# Designing a nanobody against CMP-N,N'-diacetyllegionaminic acid synthase

The target was bacterial CMP-N,N'-diacetyllegionaminic acid synthase.

Target sequence: MAQTRILGIIPARGGSKGIPRKNIRLLGGKPLLAWTIEAALAAKCLDRLILTTEDEEIAKVGRKYGCEVPFLRPAELALDTTPGIEPVLHAIRWLAERESYHPDYVLLLQPTSPFRRAEQIRECVARMLCAKSGPLIPTRPQTPPCDALVGVTEPGQPPEWMFRAGEEGFLRPLLPAEGAARRQELPATWVLNGALYLIRTEVLLREHTFMPERVEGFPMDRTSSLDLDTPWDWQMAEYCLKAQIFPETLPKIR

Starting nanobody, numbered sequentially: QVQLQESGGGLVQAGGSLRLSCAASGSISSNYNMGWYRQAPGKLRELVAAISSDGDTLYADSVKGRFTISRDNAKNTVYLQMNSLKAEDTAVYYCNAEHARREYLPAYWGQGTQVTVSS

Structure prediction before any mutation:
């Protein structure tokens, strides 16, 4: 039975500003990168999982945890100035040219989302492959299939609480107040969490974005949405790992 | 909203020069890496050059030594100086802004400016 080819791509460069050597620094006793590799492999829904890195030590860690490293990323694609999509496009082209490999979908998995789970990867893939129209017909005409699904979570603060300082330092609201007065019965505000970007390969190549017009959000809980950028985030991640030892009662999200 | 507006394209003979400009609105230039891409008919869009808010630059191999990217943060403007132009440089050139610390957020794109290099 022919299976849809979904390429998992983990981008992990050696340079990082907030936390030195972040991608191989130990979190809960294993390298940050390993959390993502293990979740992606455990999902068992990817055709291939590759790591793109210019750093040989990071490549060695990736291989140790079972991720393919078919090439080393060219160093010029690991600079602070390098657009984030460019290492992904390089990987797709390399696999096409050297291995005649042409995935139907790309799943981008950032190592800085260590708590995204295998079940979420599986569900995200399943939603993309099954389209929005399940066996039951929705009350509306069929929804067009999306070209991408991206991880989202509830914002920590409502967007109405956001202000920008002007030239003289005085606060101005980020959003116009008129828009907020017209909320519907199902108002939802979402933020990208960086944990999942699943996109049709032809759309990614043609439109040069992980956020095409027909992009849908894939909701994820706050803990799985934790993004490790600062030492504060790291401490929070370590605390979350210990929480199952000393759990606080948190609202259950079914 | 962030808006990007390119200018400076046109028709030029091989060996000639052009200077492209991209004006950005708002405060985006202080927090974003800026870049130039190009797309020839029937081909995929490709990176030409990028420049960080700190002034660090990156060039595609096909343009190294011929093109120079620069930015004027006071004017919120990015430039692409294109020298020794070749027929294969013919394309629509797009200005792009990408968040410097939050990769894979939606990038902002200009509407593009045509560059045509005649032989």
């Amino acid at each position: 039975m022919a299976q849809t080819r979904i390429l998992g791509i983990i981008p992990a460069r050696g340079g990082s500003k907030g936390i030195p050597r972040k991608n191989i620094r130990l979190l809960g006793g294993k390298p940050l990168l390993a959390w993502t590799i293990e979740a992606a492999l455990a999902a068992k829904c990817l055709d291939r999982l590759i790591l793109t890195t210019e750093d040989e030590e990071i490549a060695k860690v990736g291989r140790k945890y079972g991720c393919e490293v078919p090439f080393l990323r060219p160093a010029e694609l690991a600079l602070d100035t390098t657009p984030g999509i460019e290492p992904v496009l390089h990987a797709i082209r390399w696999l096409a040219e050297r291995e005649s490999y042409h995935p139907d979908y790309v799943l981008l998995l950032q190592p800085t989302s260590p708590f995204r789970r295998a079940e979420q990867i599986r569900e995200c893939v399943a939603r993309m492959l099954c389209a929005k129209s399940g066996p039951l017909i929705p009350t509306r005409p069929q929804t067009p299939p999306c070209d991408a699904l991206v991880g989202v979570t509830e914002p920590g603060q409502p967007p109405e609480w956001m202000f920008r300082a002007g030239e003289e330092g005085f606060l101005r609201p980020l959003l116009p107040a008129e828009g907020a007065a017209r909320r519907q019965e199902l108002p939802a505000t979402w933020v990208l969490n960086g944990a999942l970007y699943l996109i049709r390969t032809e759309v990614l190549l043609r439109e040069h974005t992980f956020m095409p017009e027909r992009v849908e959000g894939f909701p994820m809980d706050r803990t799985s949405s934790l993004d490790l950028d600062t030492p504060w985030d790291w401490q929070m991640a370590e605390y979350c790992l210990k929480a199952q030892i000393f759990p606080e009662t948190l609202p259950k999200i079914r | 909203q962030v808006q990007l507006q390119e200018s400076g394209g046109g028709l030029v003979q091989a060996g000639g020069s052009l200077r492209l400009s991209c004006a950005a609105s708002g405060s985006i230039s202080s927090n974003y890496n800026m870049g130039w891409y190009r797309q020839a008919p029937g081909k995929l869009r490709e990176l030409v050059a990028a420049i960080s808010s700190d002034g660090d630059t990156l060039y595609a191999d096909s343009v190294k030594g011929r093109f120079t990217i620069s930015r004027d943060n006071a004017k919120n403007t990015v430039y692409l100086q294109m020298n020794s132009l070749k027929a294969e440089d013919t394309a629509v050139y797009y200005c792009n802004a990408e968040h410097a610390r939050r990769e894979y957020l939606p990038a902002y794109w200009g509407q593009g400016t045509q560059v045509t290099v005649s032989s």

All structures were computed, and each change in binding reflects how a structure prediction model rated the interface, not a measurement.

## Step 1: S52→I/L58→T

With S52→I/L58→T in CDR2, the nanobody was predicted to bind worse. I52 reached target D80 and T81, where serine had only grazed T81, but the shorter T58 kept target T81 and lost T82. Binder N33 also lost its hydrogen bond to the target's D80 backbone, so the losses may have outweighed the new packing.

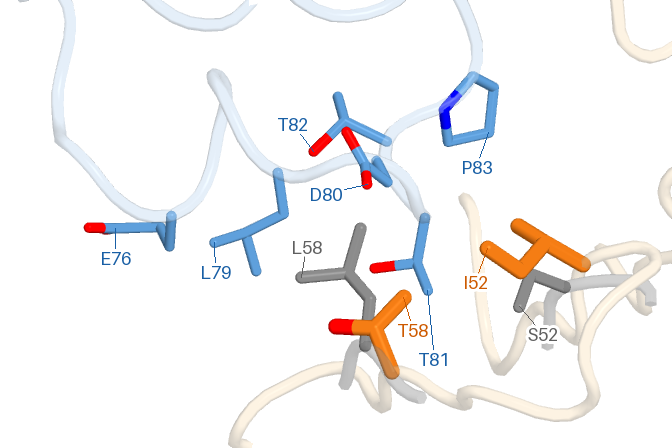
S52→I/L58→T beside target D80, T81 and T82, with old side chains gray, new ones orange and target residues blue. These views use one predicted model apiece and draw its polar contacts as dashes; only those that persist from model to model count as bonds in the text.

## Step 2: E103→R/Y104→F

The calculation favored E103→R/Y104→F in CDR3, and this became the baseline. E103 had rested on target G84, whereas R103 hydrogen-bonded to the backbone of target D80 and T82, though it came near the like-charged R13.

F104 gave up tyrosine's hydrogen bond to the target's G84 backbone, kept its packing against G84, L108, Q110, Y197 and F210, and added P11, V88 and a backbone hydrogen bond to Y197. A largely nonpolar pocket plausibly suited a ring without a hydroxyl, although either mutation could have driven the gain. Binder Y37 lost its hydrogen bond to target E86.

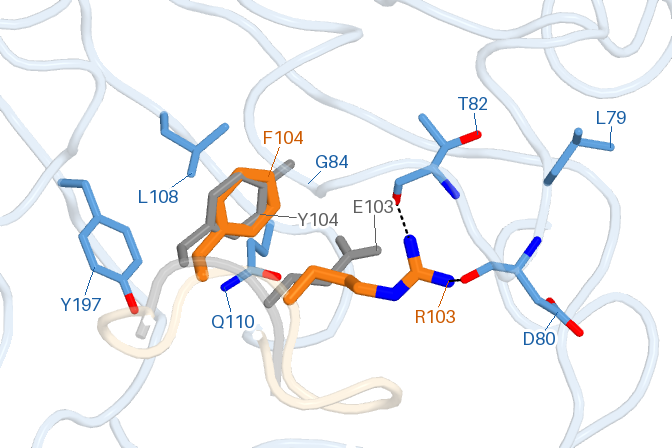
E103→R/Y104→F among target D80, T82, G84, L108 and Y197.

## Step 3: A50→E/D56→R

Predicted affinity decreased with A50→E/D56→R. Both CDR2 positions had been only marginally in contact. R56 formed a salt bridge with target D80 but approached K17, while E50 pressed against target T81 and P83. Enclosing a carboxylate without a compensating charge may have cost more than the bridge returned.

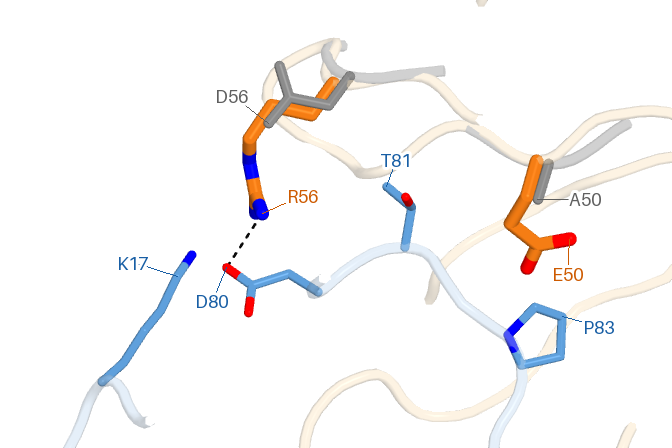
A50→E/D56→R near target K17, D80, T81 and P83.

## Step 4: S30→R/R101→K

S30→R/R101→K left the modelled interface about as good as before, and the baseline was retained. Position 30 in CDR1 made no lasting contact with either side chain. K101 lost arginine's salt bridge to target D229, suggesting that this bridge contributed little.

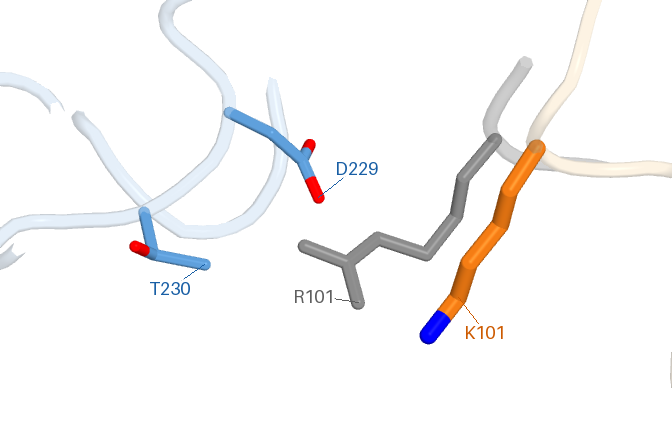
R101→K beside target D229 and T230.

## Step 5: A50→L/F104→H

The A50→L/F104→H variant was far inferior by the score. The model could not place it reliably, so there were no new contacts to interpret. A polar histidine might have suited the phenylalanine pocket poorly, or leucine might have crowded target T81 and P83.

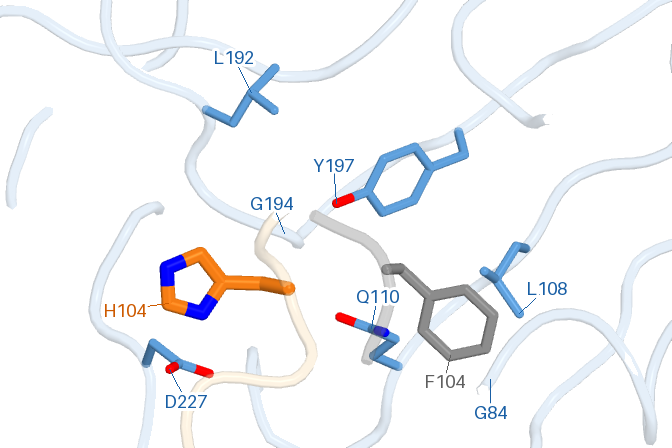
F104→H with target G84, L108, Q110 and Y197.

## Step 6: R102→L/F104→L

R102→L/F104→L made the modelled interface deteriorate sharply. L102 lost the salt bridge to target D227 and found no replacement. L104 only brushed target Q110 and Y197, leaving most of the ring's contacts unmade. Hydrophobicity alone was apparently insufficient, though the two losses could not be separated.

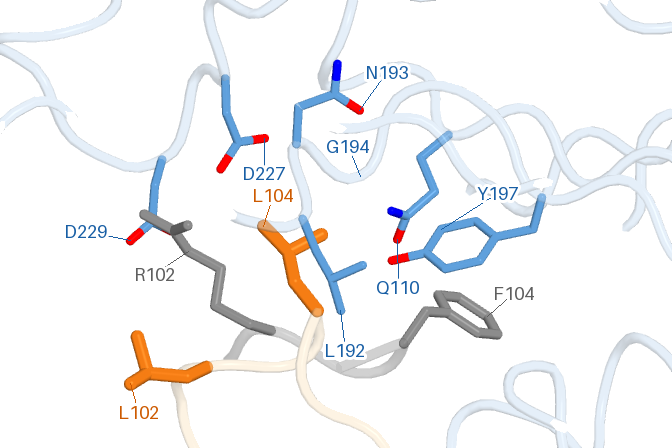
R102→L/F104→L near target Q110, Y197 and D227.

## Step 7: N33→L/F104→V

The calculation disfavored N33→L/F104→V. L33 exchanged a hydrogen bond to the target's D80 backbone for packing on T81 and P83. V104 still touched target G84, L108 and F210 but lost the rest of the pocket, consistent with its being too small. Binder L44, L58 and P106 also lost contacts, despite some gains elsewhere.

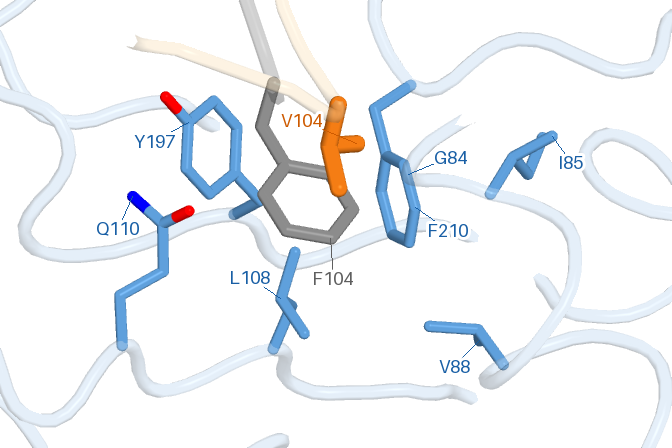
F104→V among target G84, V88, L108, Y197 and F210.

## Step 8: N33→Q/P106→L

With N33→Q/P106→L, predicted affinity fell. The longer Q33 hydrogen-bonded to the backbone of target T81 instead of D80. In CDR3, L106 kept target L192 but lost M211, and binder F104 slipped away from target V88 and Q110. Proline may have helped hold the loop in shape.

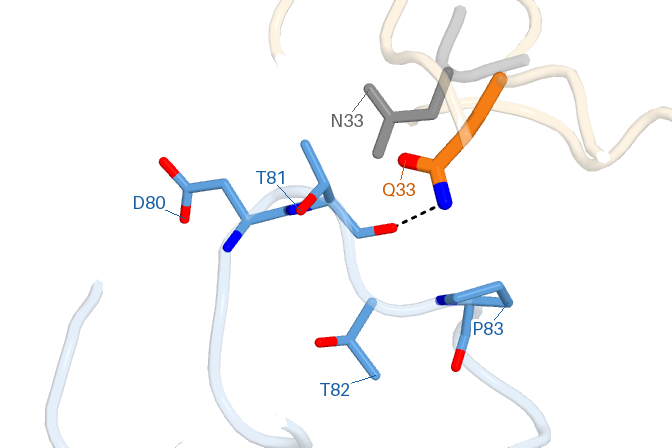
N33→Q beside target D80, T81, T82 and P83.

## Step 9: S52→P/R101→K

S52→P/R101→K was predicted to bind worse. P52 packed on target T81, while K101 again lost the bridge to target D229. Since lysine had been tolerated in step 4, proline was the likelier cause, perhaps through its constraint on the CDR2 backbone.

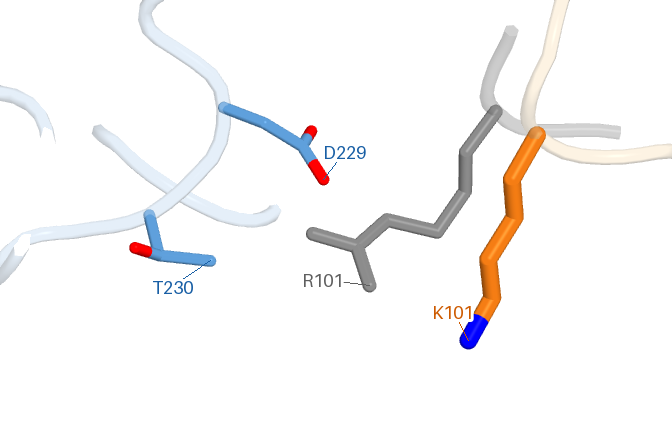
R101→K with target D229 and T230.

## Step 10: R101→Y/F104→T

A large drop in predicted affinity followed R101→Y/F104→T. Y101 traded the bridge to target D229 for packing on K17. T104 kept the backbone hydrogen bond to target Y197 but packed only on G194. A small polar side chain probably left the pocket unfilled, and binder D54 also moved near the like-charged target D80.

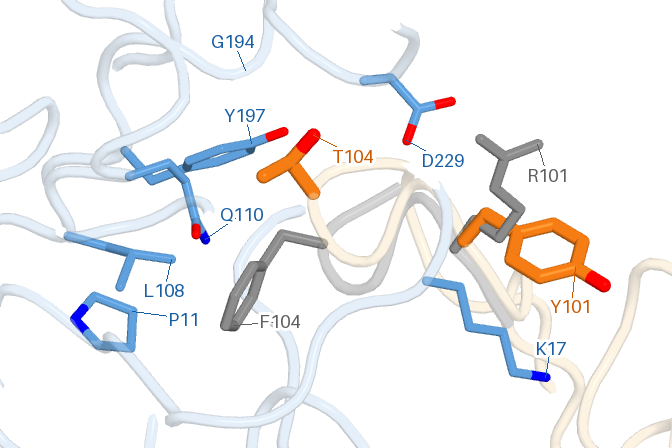
R101→Y/F104→T with target K17, L108, G194, Y197 and D229.

## Step 11: R101→Y/R102→D

The calculation strongly disfavored R101→Y/R102→D. Both salt bridges, to target D229 and D227, disappeared. Y101 had no stable partner, and D102 merely skimmed target Q110. Replacing two positive charges with a net negative one probably suited this acidic patch poorly, even with F104 retained.

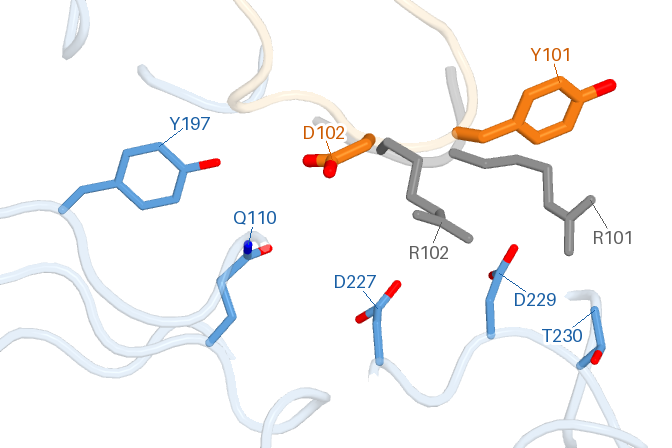
R101→Y/R102→D near target Q110, D227 and D229.

## Step 12: S52→Q/P106→R

S52→Q/P106→R was predicted to bind much worse. Q52 gained packing on target D80 and T81 and a hydrogen bond to the T81 backbone. R106, however, only grazed target M211 and E213, where proline had sat against L192 and M211. As in step 8, losing that compact nonpolar residue was a plausible cost.

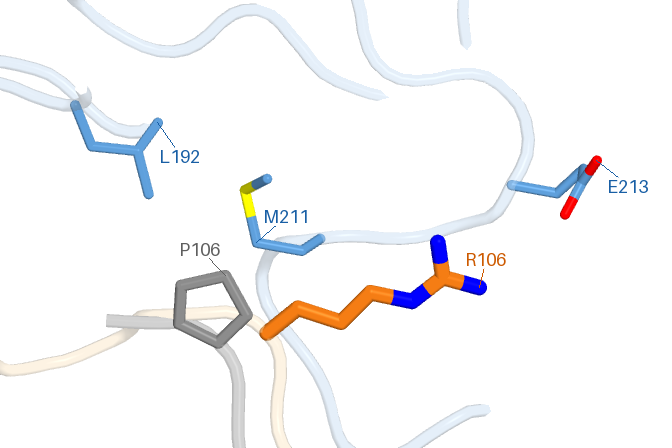
P106→R beside target L192, M211 and E213.

## Step 13: L58→Y/R103→I

The modelled interface deteriorated with L58→Y/R103→I. The larger Y58 lay against target E76 and L79 instead of T81 and T82. I103 touched target G84 but could not supply arginine's hydrogen bonds to the D80 and T82 backbone. Both mutations thus loosened contact with the same target loop.

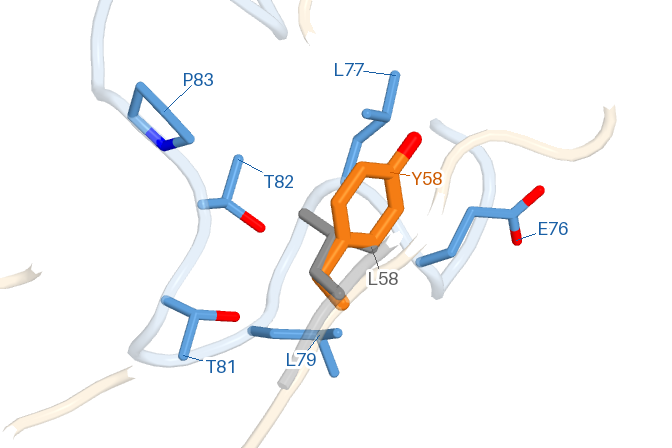
L58→Y near target E76, L79, T81 and T82.

## Step 14: S52→N/L105→G

Predicted affinity increased with S52→N/L105→G, which became the new baseline. N52 packed on target T81, and binder A50 settled against target P83. G105 gave up leucine's packing on target L192, while binder R103 moved clear of target R13 and binder F104 lost target V88. Glycine may have let CDR3 seat more comfortably, but the contacts did not clearly explain the gain.

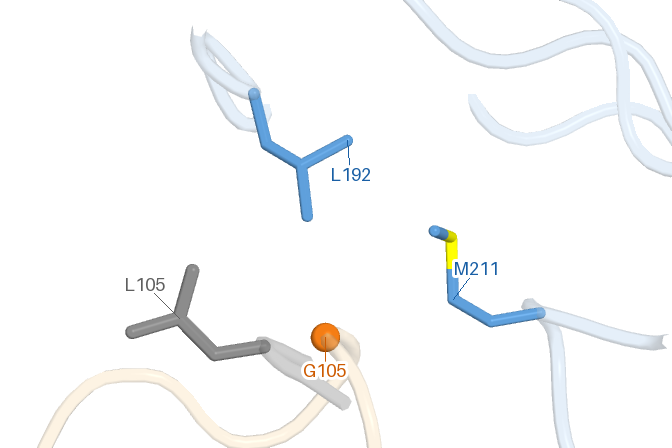
L105→G beside target L192 and M211.

## Step 15: N52→S/E98→L

N52→S/E98→L was inferior by the score. The restored serine still packed on target T81, but L98 lost glutamate's contact with target P83 and its hydrogen bond to the G84 backbone. Binder R103 also lost its bond to target D80 and again approached R13. These losses pointed toward position 98, without excluding the reversion.

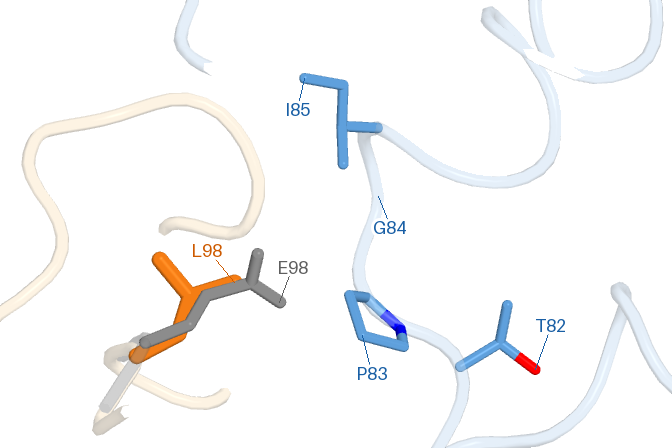
E98→L near target T82, P83, G84 and I85.

## Step 16: D54→E/F104→V

D54→E/F104→V was predicted to bind worse. The longer E54 turned a glancing contact with target K17 into a salt bridge. V104 kept target G84, L108, Y197 and F210 but lost Q110, and binder R103 returned toward target R13. The new bridge apparently could not offset a less completely filled pocket.

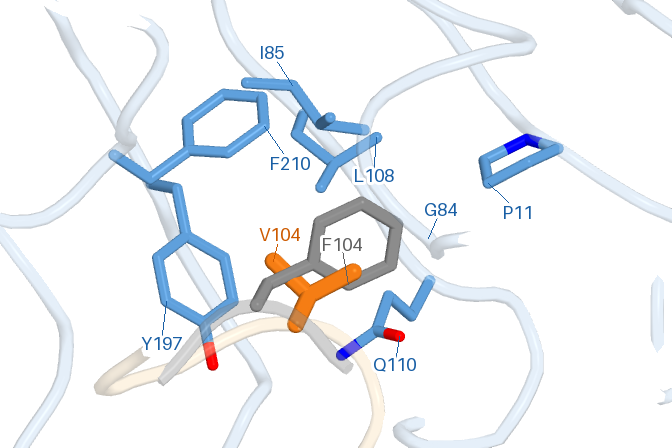
F104→V among target G84, L108, Q110, Y197 and F210.

## The final design

The best design came from step 14 and carried S52→N/E103→R/Y104→F/L105→G. Its interface was confidently modelled, and it was predicted to bind better than the starting nanobody.

Final sequence: QVQLQESGGGLVQAGGSLRLSCAASGSISSNYNMGWYRQAPGKLRELVAAINSDGDTLYADSVKGRFTISRDNAKNTVYLQMNSLKAEDTAVYYCNAEHARRRFGPAYWGQGTQVTVSS

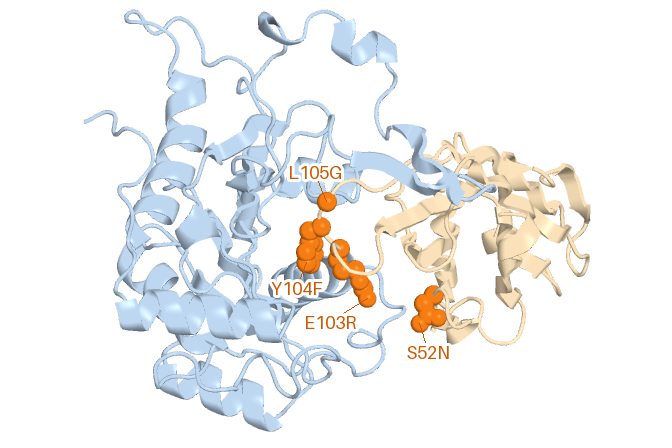
The final complex, with the target pale blue, the nanobody pale orange and the mutated side chains as orange spheres.

## What this target wants

The predictions favored phenylalanine at binder position 104, in the pocket formed by target G84, L108, Q110, Y197 and F210. Every variant with a smaller or more polar replacement for F104 fared worse, although each carried a second mutation.

They also favored polar side chains that hydrogen-bond to the target's D80–G84 backbone, namely binder N33, E98 and R103. Around these, modestly sized A50, N52 and L58 packed on the same loop. Binder framework residues completed the interface, with L47 on target P83 and E86, L44 on L205, and Y37 and W109 on H208.

In the rest of CDR3, the calculation preferred glycine at 105, tested only together with N52, and proline at 106. Positive charge at 101 and 102 appeared to suit the region around target D227 and D229, though the bridge from 101 seemed dispensable and that from 102 was not evident in the final model.

The predictions argued against shrinking the ring at 104, making 102 acidic, enlarging 50, or trading hydrogen bonds to the target backbone for nonpolar bulk. New salt bridges from CDR2 did not make up for the changes that accompanied them.